# Reading a minibinder interface on a bacterial Panacea domain protein

The target is a Panacea domain-containing protein from bacteria. The site of interest is a mostly helical surface with an adjoining loop, and it presents a mix of aromatic, aliphatic, polar and charged side chains.

Target sequence: MTGKAPYTAHEIALWLKNWAATGDEDESEDLTNLKMQKLLYFAQGRYLARYGAPLFSDRIEAWQHGPVVPDVYREMKYQPNKLAPSDDYDFGHLDKRTQSFLVGIWNSYGQYSAWKLRDMTHQHGPWSRYFDPGKRGVEIPQAAIKEYFAGPEA

The binder is a 67-residue minibinder with three helices.

Starting sequence: SYYEKLIEELKVLLRKVMEKNGFSDWDVEEVLADIRERTKGMSSKDAAKVYRDTVKKFAKAHGVKLN

Co-folded model of the target and the binder:
Amino acid sequence: MTGKAPYTAHEIALWLKNWAATGDEDESEDLTNLKMQKLLYFAQGRYLARYGAPLFSDRIEAWQHGPVVPDVYREMKYQPNKLAPSDDYDFGHLDKRTQSFLVGIWNSYGQYSAWKLRDMTHQHGPWSRYFDPGKRGVEIPQAAIKEYFAGPEA
Amino acid sequence: SYYEKLIEELKVLLRKVMEKNGFSDWDVEEVLADIRERTKGMSSKDAAKVYRDTVKKFAKAHGVKLN
């Protein structure tokens, strides 16, 4: 891994939240804190596989219901179950390549419920290797995430 | 078919909206490739909806009016 991350997970989450909310209101009702955590995990993994460097440097931890970015989880914990969009959000805060990449993430995963995405992380990938019910928040290494998403099972 | 022709028109519109907002040809092709993969196995009608929804989001996010 030779590149540095261009954005924080918070910046990525904010972009995805506002992208999901763009359009019909019915589409935004599914975006919960749980779903956002899974979208961040898939975004990081696909980015690592496609570009060889992380999208964000924030830790991803193995929690009971799948991978979580704890800093973002804590920020969103005090919000309603349905995450609200930001007023007057400027999508241009992220560069064009990253925006195009995140559109792809939304198209690939945004149609799934939070629980479907959670099940995907349980059935495939590194989560099960690092989840330990006797410990809190074991980090899932970026190398393990990259290995999975670059491989044939992703 | 009607939906296959509509998809081709939506691809052109997507490119136009993205290019007007500073996205490169490479960015456009990446989005198109991802939609193509997402819609593999779908009917042309369902695939057209995915293309249309993507165009609408780009237009609203970047302030381009669709007529």

All structures and binding effects described here are predictions, and none has been measured. Each step makes one substitution in the binder and compares the result with the reference, meaning the best design so far. The starting design is the first reference.

## Step 1: F23L

All told, the F23L variant is predicted to bind the target much more weakly. The binder's Phe23 sits in the loop between helices 1 and 2, where it rests against the target's Lys96 and Gln99. With leucine there, the binder has no reliable placement on the target. Leucine is still hydrophobic, but it probably cannot replace the broad, flat face that a ring offers to those long side chains. Phe23 stays.

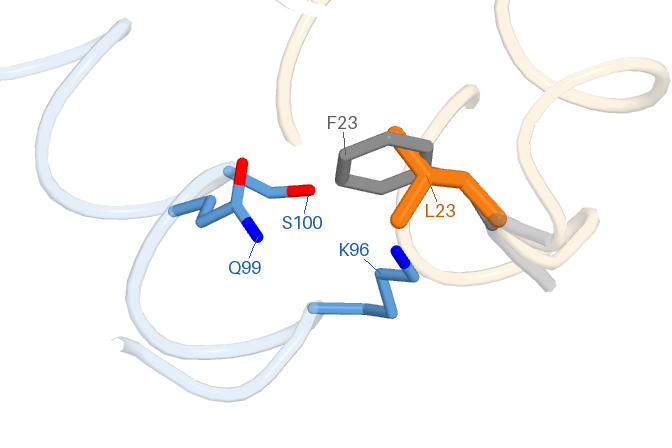
F23L laid onto the reference pose, with the old side chain in gray, the new one in orange and the target's Lys96, Gln99 and Ser100 in blue. The close-ups each come from a single predicted structure, whose polar contacts are dashed; the discussion ignores those that don't recur across predictions.

## Step 2: A61F

The binder bearing A61F is expected to engage the target less tightly than the reference does. Ala61, on binder helix 3, tucks against the target's Trp19 and Phe91. Phenylalanine keeps those partners and also reaches the target's Trp15, Asn18 and Thr22. Touching more residues does not guarantee a better fit, and the ring may crowd a spot where a methyl group lets the helix sit close. The reference keeps alanine.

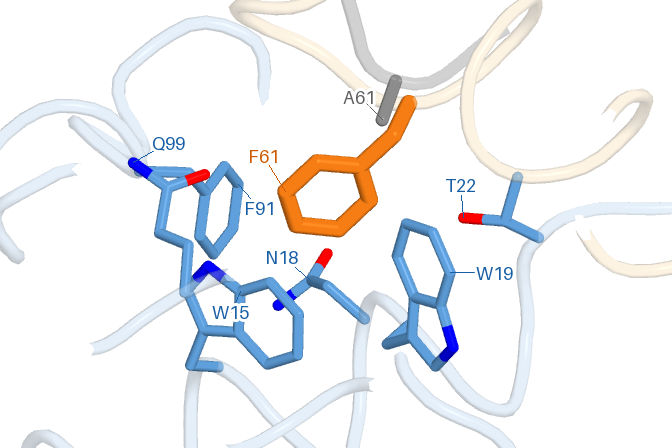
A61F among the target's Trp15, Asn18, Trp19, Thr22 and Phe91.

## Step 3: F23W

Relative to the reference, F23W makes the design a far poorer binder in the prediction. Tryptophan keeps the binder's loop position aromatic, yet no convincing complex emerges to show it taking over the packing on the target's Lys96 and Gln99. Since both a smaller and a larger hydrophobic residue fare badly, the particular shape of phenylalanine seems to matter. The substitution is dropped.

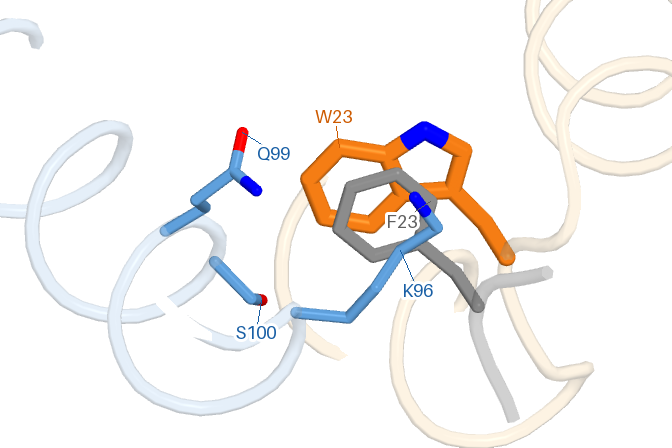
F23W beside the target's Lys96, Gln99 and Ser100.

## Step 4: D27E

Overall, the D27E variant has much weaker computed binding. Asp27, on binder helix 2, lies against the target's Lys96. Glutamate carries the same charge on a chain one carbon longer, but it leaves the binding mode uncertain. The helix may pass too close to the target here to accommodate the extra reach. Asp27 is retained.

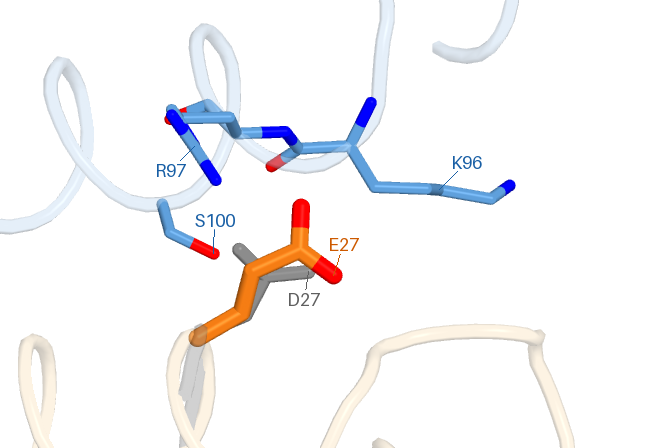
D27E overlaid on the reference pose, near the target's Lys96, Arg97 and Ser100.

## Step 5: M18H

With M18H, the binder is predicted to hold the target far less tightly than the reference does. Met18, on binder helix 1, only grazes the target's Ser100, and the histidine variant cannot be placed with confidence. So slight a contact does not explain so large a loss. One possibility is that flexible, nonpolar methionine supports the binder's own packing. The reference is unchanged.

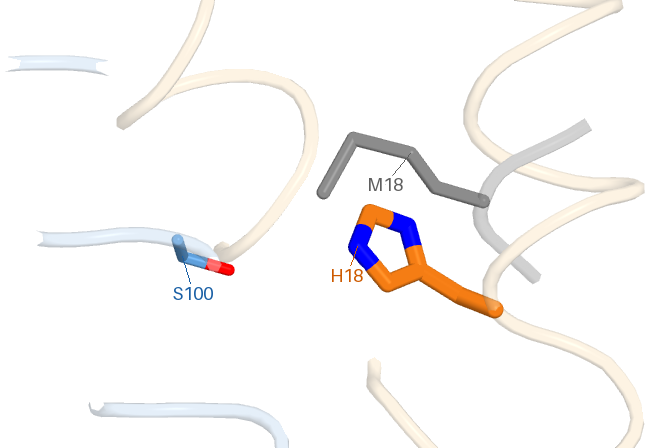
M18H superimposed on the reference pose, next to the target's Ser100.

## Step 6: E30D

Compared with the reference, E30D gives a roughly equivalent binder in the prediction. Glu30, on binder helix 2, forms a salt bridge with the target's Arg50 and a hydrogen bond with its Tyr51. The shorter aspartate keeps the salt bridge and gives up the hydrogen bond, which suggests that the bond to tyrosine adds little. With no clear gain, Glu30 remains.

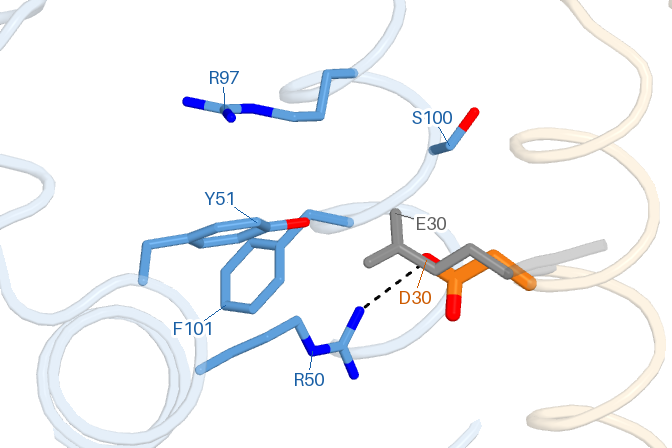
E30D with the target's Arg50, Tyr51 and Arg97.

## Step 7: V31W

On balance, the V31W variant is expected to bind much more weakly. Val31, on binder helix 2, nestles against Ser100 and Val103 on a target helix. The tryptophan variant settles into no dependable pose. Closely packed helices leave little spare room, so the bulky indole probably does not fit. Valine is kept.

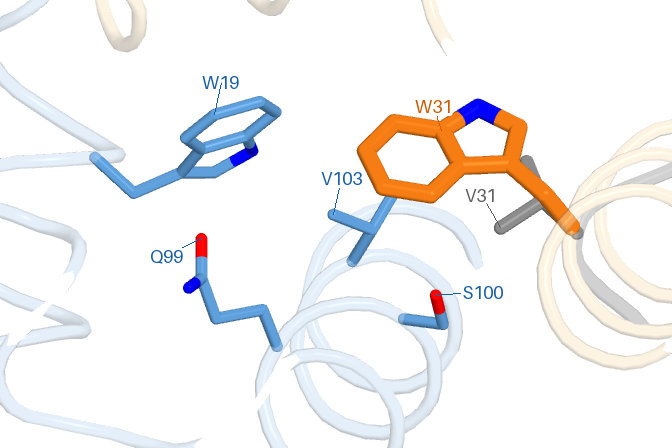
V31W laid onto the reference pose, with the target's Trp19, Gln99, Ser100 and Val103.

## Step 8: F58W

The binder carrying F58W is modelled as engaging the target far less tightly than the reference. Phe58, on binder helix 3, covers a hydrophobic patch formed by the target's Trp19 and Val103. With tryptophan, the arrangement of the complex is too uncertain to read new contacts from. Its larger ring system and polar NH may both suit this patch poorly. Phe58 stays.

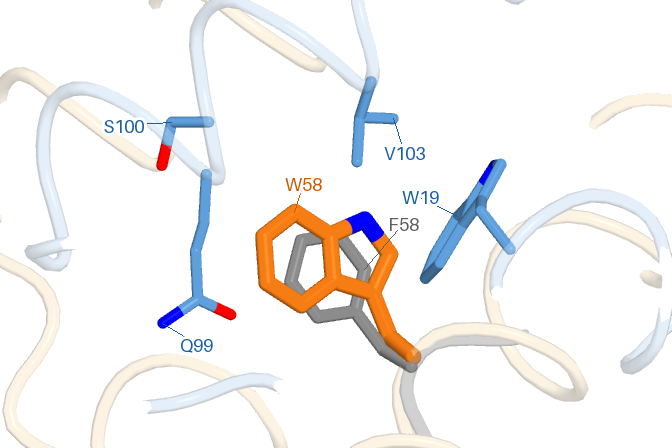
F58W near the target's Trp19, Gln99, Ser100 and Val103.

## Step 9: K57I

Against the reference, K57I makes for a much poorer predicted binder. Lys57, on binder helix 3, lies along the target's Trp19 and Thr22. It also hydrogen bonds to the target backbone at Trp19, Ala20 and Thr22, and forms a salt bridge with the target's Glu27. The isoleucine variant yields no trustworthy complex. The lost polar contacts could be responsible, or the stiff, branched shape of isoleucine, and this step cannot separate the two. Lysine is retained.

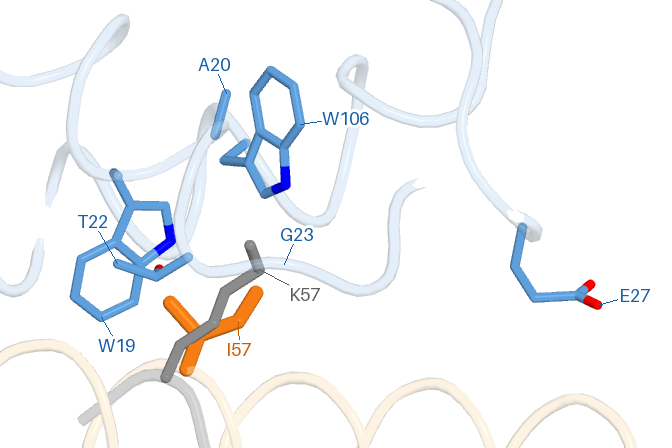
K57I beside the target's Trp19, Ala20, Thr22 and Glu27.

## Step 10: A61T

All told, predicted binding is far weaker for the A61T variant. Where the binder's Ala61 fits against the target's Trp19 and Phe91, threonine leaves the binder without a well-defined position. Both replacements tried here are larger than alanine, but size alone cannot explain why threonine fares worse than phenylalanine. Its hydroxyl may sit badly among aromatic rings, and branching next to the backbone tends to be unfavorable in a helix. Ala61 remains.

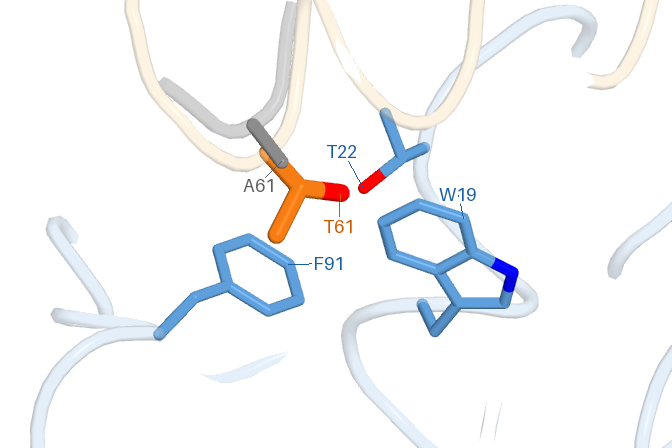
A61T overlaid on the reference pose, with the target's Trp19, Thr22 and Phe91.

## Step 11: V31H

The binder bearing V31H is computed to engage the target much less tightly than the reference does. The snug contact between the binder's Val31 and the target's Ser100 and Val103 gives way to an unresolved binding mode. Histidine, like tryptophan, brings a rigid ring containing polar nitrogen, and together the two results point to a need for a compact, nonpolar side chain. The substitution is set aside.

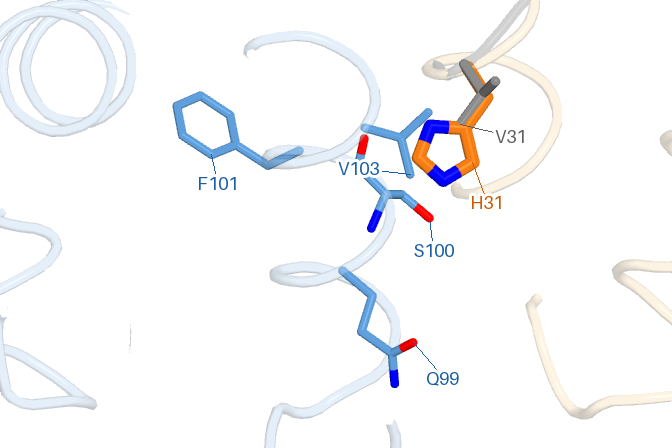
V31H placed on the reference pose, near the target's Gln99, Ser100, Phe101 and Val103.

## Step 12: N21I

Relative to the reference, N21I makes the design a far better predicted binder. Asn21, at the end of binder helix 1, makes a backbone hydrogen bond to the target's Lys96, whereas Ile21 only brushes that residue. These contacts do not account for the gain. Isoleucine may instead improve packing within the binder and steady the loop that carries Phe23. N21I is carried forward, and this variant becomes the reference.

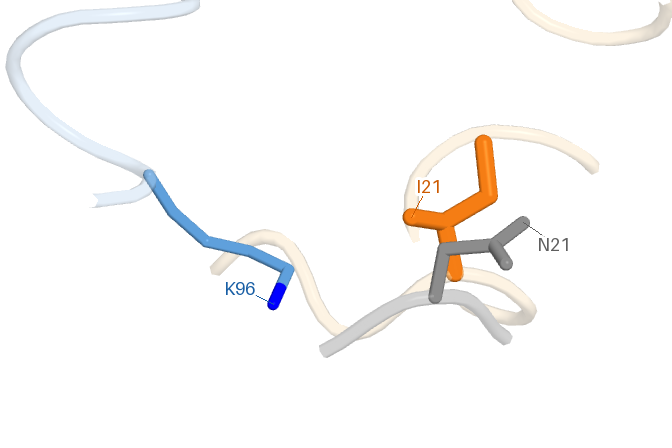
N21I next to the target's Lys96.

## Step 13: K57A

Overall, the K57A variant is predicted to bind about as strongly as the reference. With N21I in place, the binder's Lys57 leans on the target's Trp19 and Thr22 and hydrogen bonds to the Trp19 backbone. Alanine keeps only the packing against Trp19.

Other contacts shift too. The binder's Asp34 and Lys49 gain salt bridges to the target's Arg50 and Glu27, respectively, while the binder's Asp53 comes near the like charge of that glutamate. The binder's Asp27 loses its hydrogen bond to target Ser100, and its Val31 loses touch with target Val103.

These changes may offset each other. Lysine appears dispensable in this background, so the K57I result could reflect isoleucine's shape or the absence of N21I. The reference keeps Lys57.

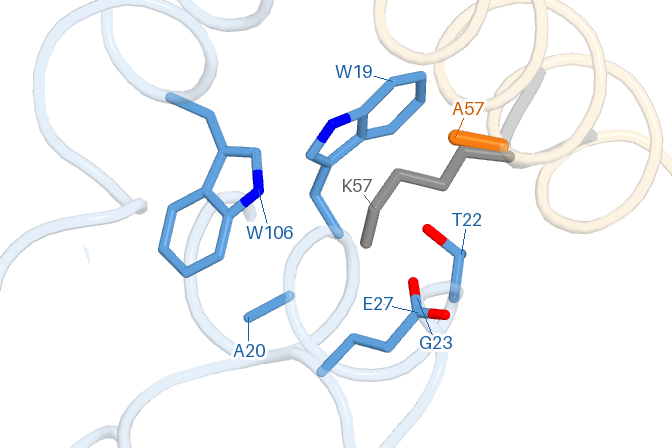
K57A with the target's Trp19, Ala20, Thr22 and Glu27.

## Step 14: H62T

With H62T, the binder is expected to grip the target far less tightly than the reference does. His62, on binder helix 3, hydrogen bonds to the target's Gln99. Threonine makes no lasting contact with the target, although the binder's Ile21 picks up a backbone hydrogen bond to target Lys96. Threonine can form hydrogen bonds too, but it is probably too short to span this gap. His62 stays.

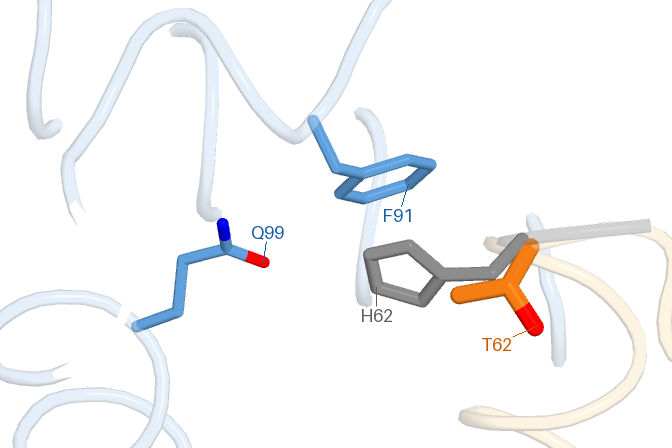
H62T near the target's Phe91 and Gln99.

## Step 15: D34S

Compared with the reference, D34S yields a better binder in the prediction. Asp34, on binder helix 2, sits against the target's Gly104, and in this reference it lacks the salt bridge to target Arg50 seen in the starting design. Serine keeps the glycine contact and adds both packing and a hydrogen bond with the target's Asn107. Elsewhere, the binder's Ala61 loses contact with target Trp19.

A small, neutral hydroxyl plausibly suits this close approach better than a carboxylate, which is costly to shield from water without a partner charge. D34S joins N21I in the reference.

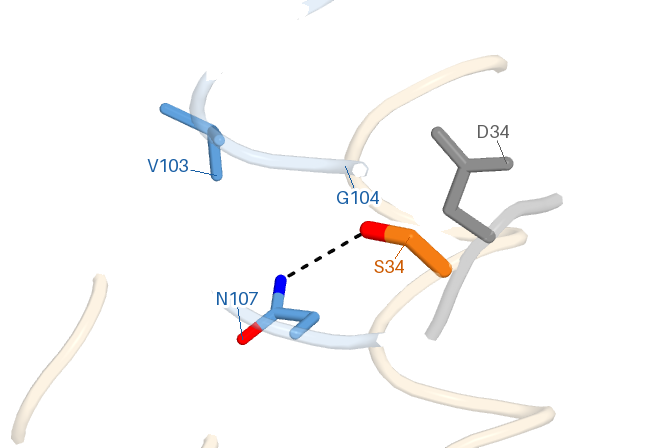
D34S beside the target's Val103, Gly104 and Asn107.

## Step 16: G22W

On balance, the G22W variant shows about the same computed binding as the reference. Gly22, in the binder loop after helix 1, hardly meets the target's Lys96, and the same is true of tryptophan. The binder's Ile21 gains a backbone hydrogen bond to that lysine, with no evident benefit. The large ring probably lies mostly outside the interface. G22W is not carried forward.

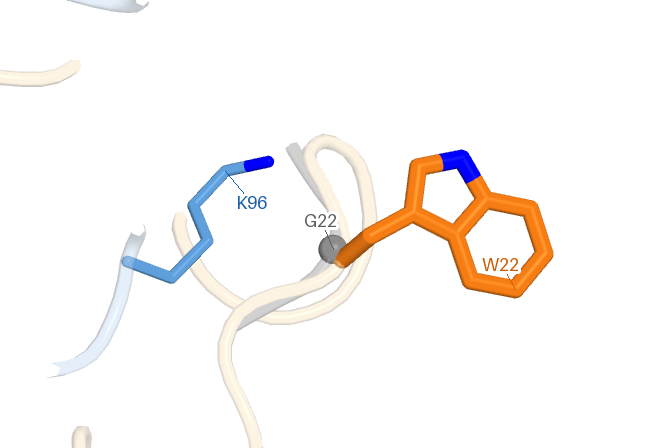
G22W next to the target's Lys96.

## What this target wants from a binder

The best design of the series is N21I+D34S. It has a confidently modelled interface and is predicted to bind far more strongly than the starting design.

Final sequence: SYYEKLIEELKVLLRKVMEKIGFSDWDVEEVLASIRERTKGMSSKDAAKVYRDTVKKFAKAHGVKLN

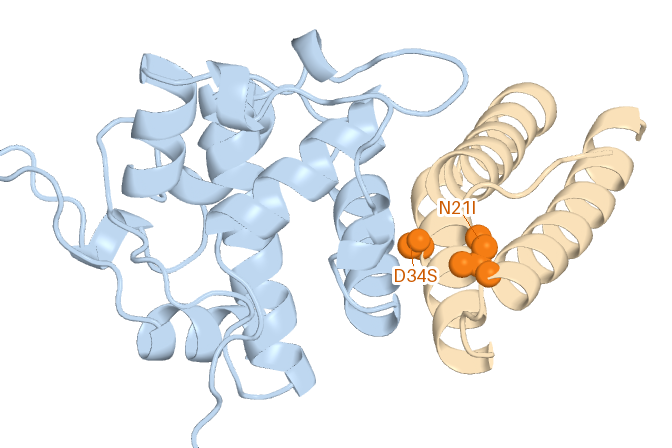
The whole final complex, with the target in pale blue, the binder in pale orange and the side chains changed by N21I+D34S as orange spheres.

The predictions favor closely fitted nonpolar side chains. The binder's Phe23 lies on the target's Lys96 and Gln99, and its Phe58 covers the target's Trp19 and Val103. Smaller residues suit the tight spots: binder Val31 against target Ser100 and Val103, and binder Ala61 against target Phe91. At the margin, isoleucine is strongly preferred to asparagine at binder position 21, perhaps for its effect on the fold.

Among the binder's polar positions, the predictions favor side chains with suitable reach. That means aspartate at 27, which meets the target's Arg97 and Ser100 in the final design, serine at 34 for the target's Asn107, and histidine at 62 for the target's Gln99. Either acidic residue serves at binder position 30, opposite the target's Arg50. In designs carrying N21I, position 57 tolerates alanine and position 22 tolerates tryptophan.

The changes to avoid in the binder, by these predictions, are added bulk at 31, 58 or 61, a resized side chain at 23, a longer acid at 27, histidine at 18, threonine at 62 and, at least in the starting background, isoleucine at 57. Even substitutions that look conservative can carry a large predicted cost on this surface, so shape and length deserve as much attention as chemical class.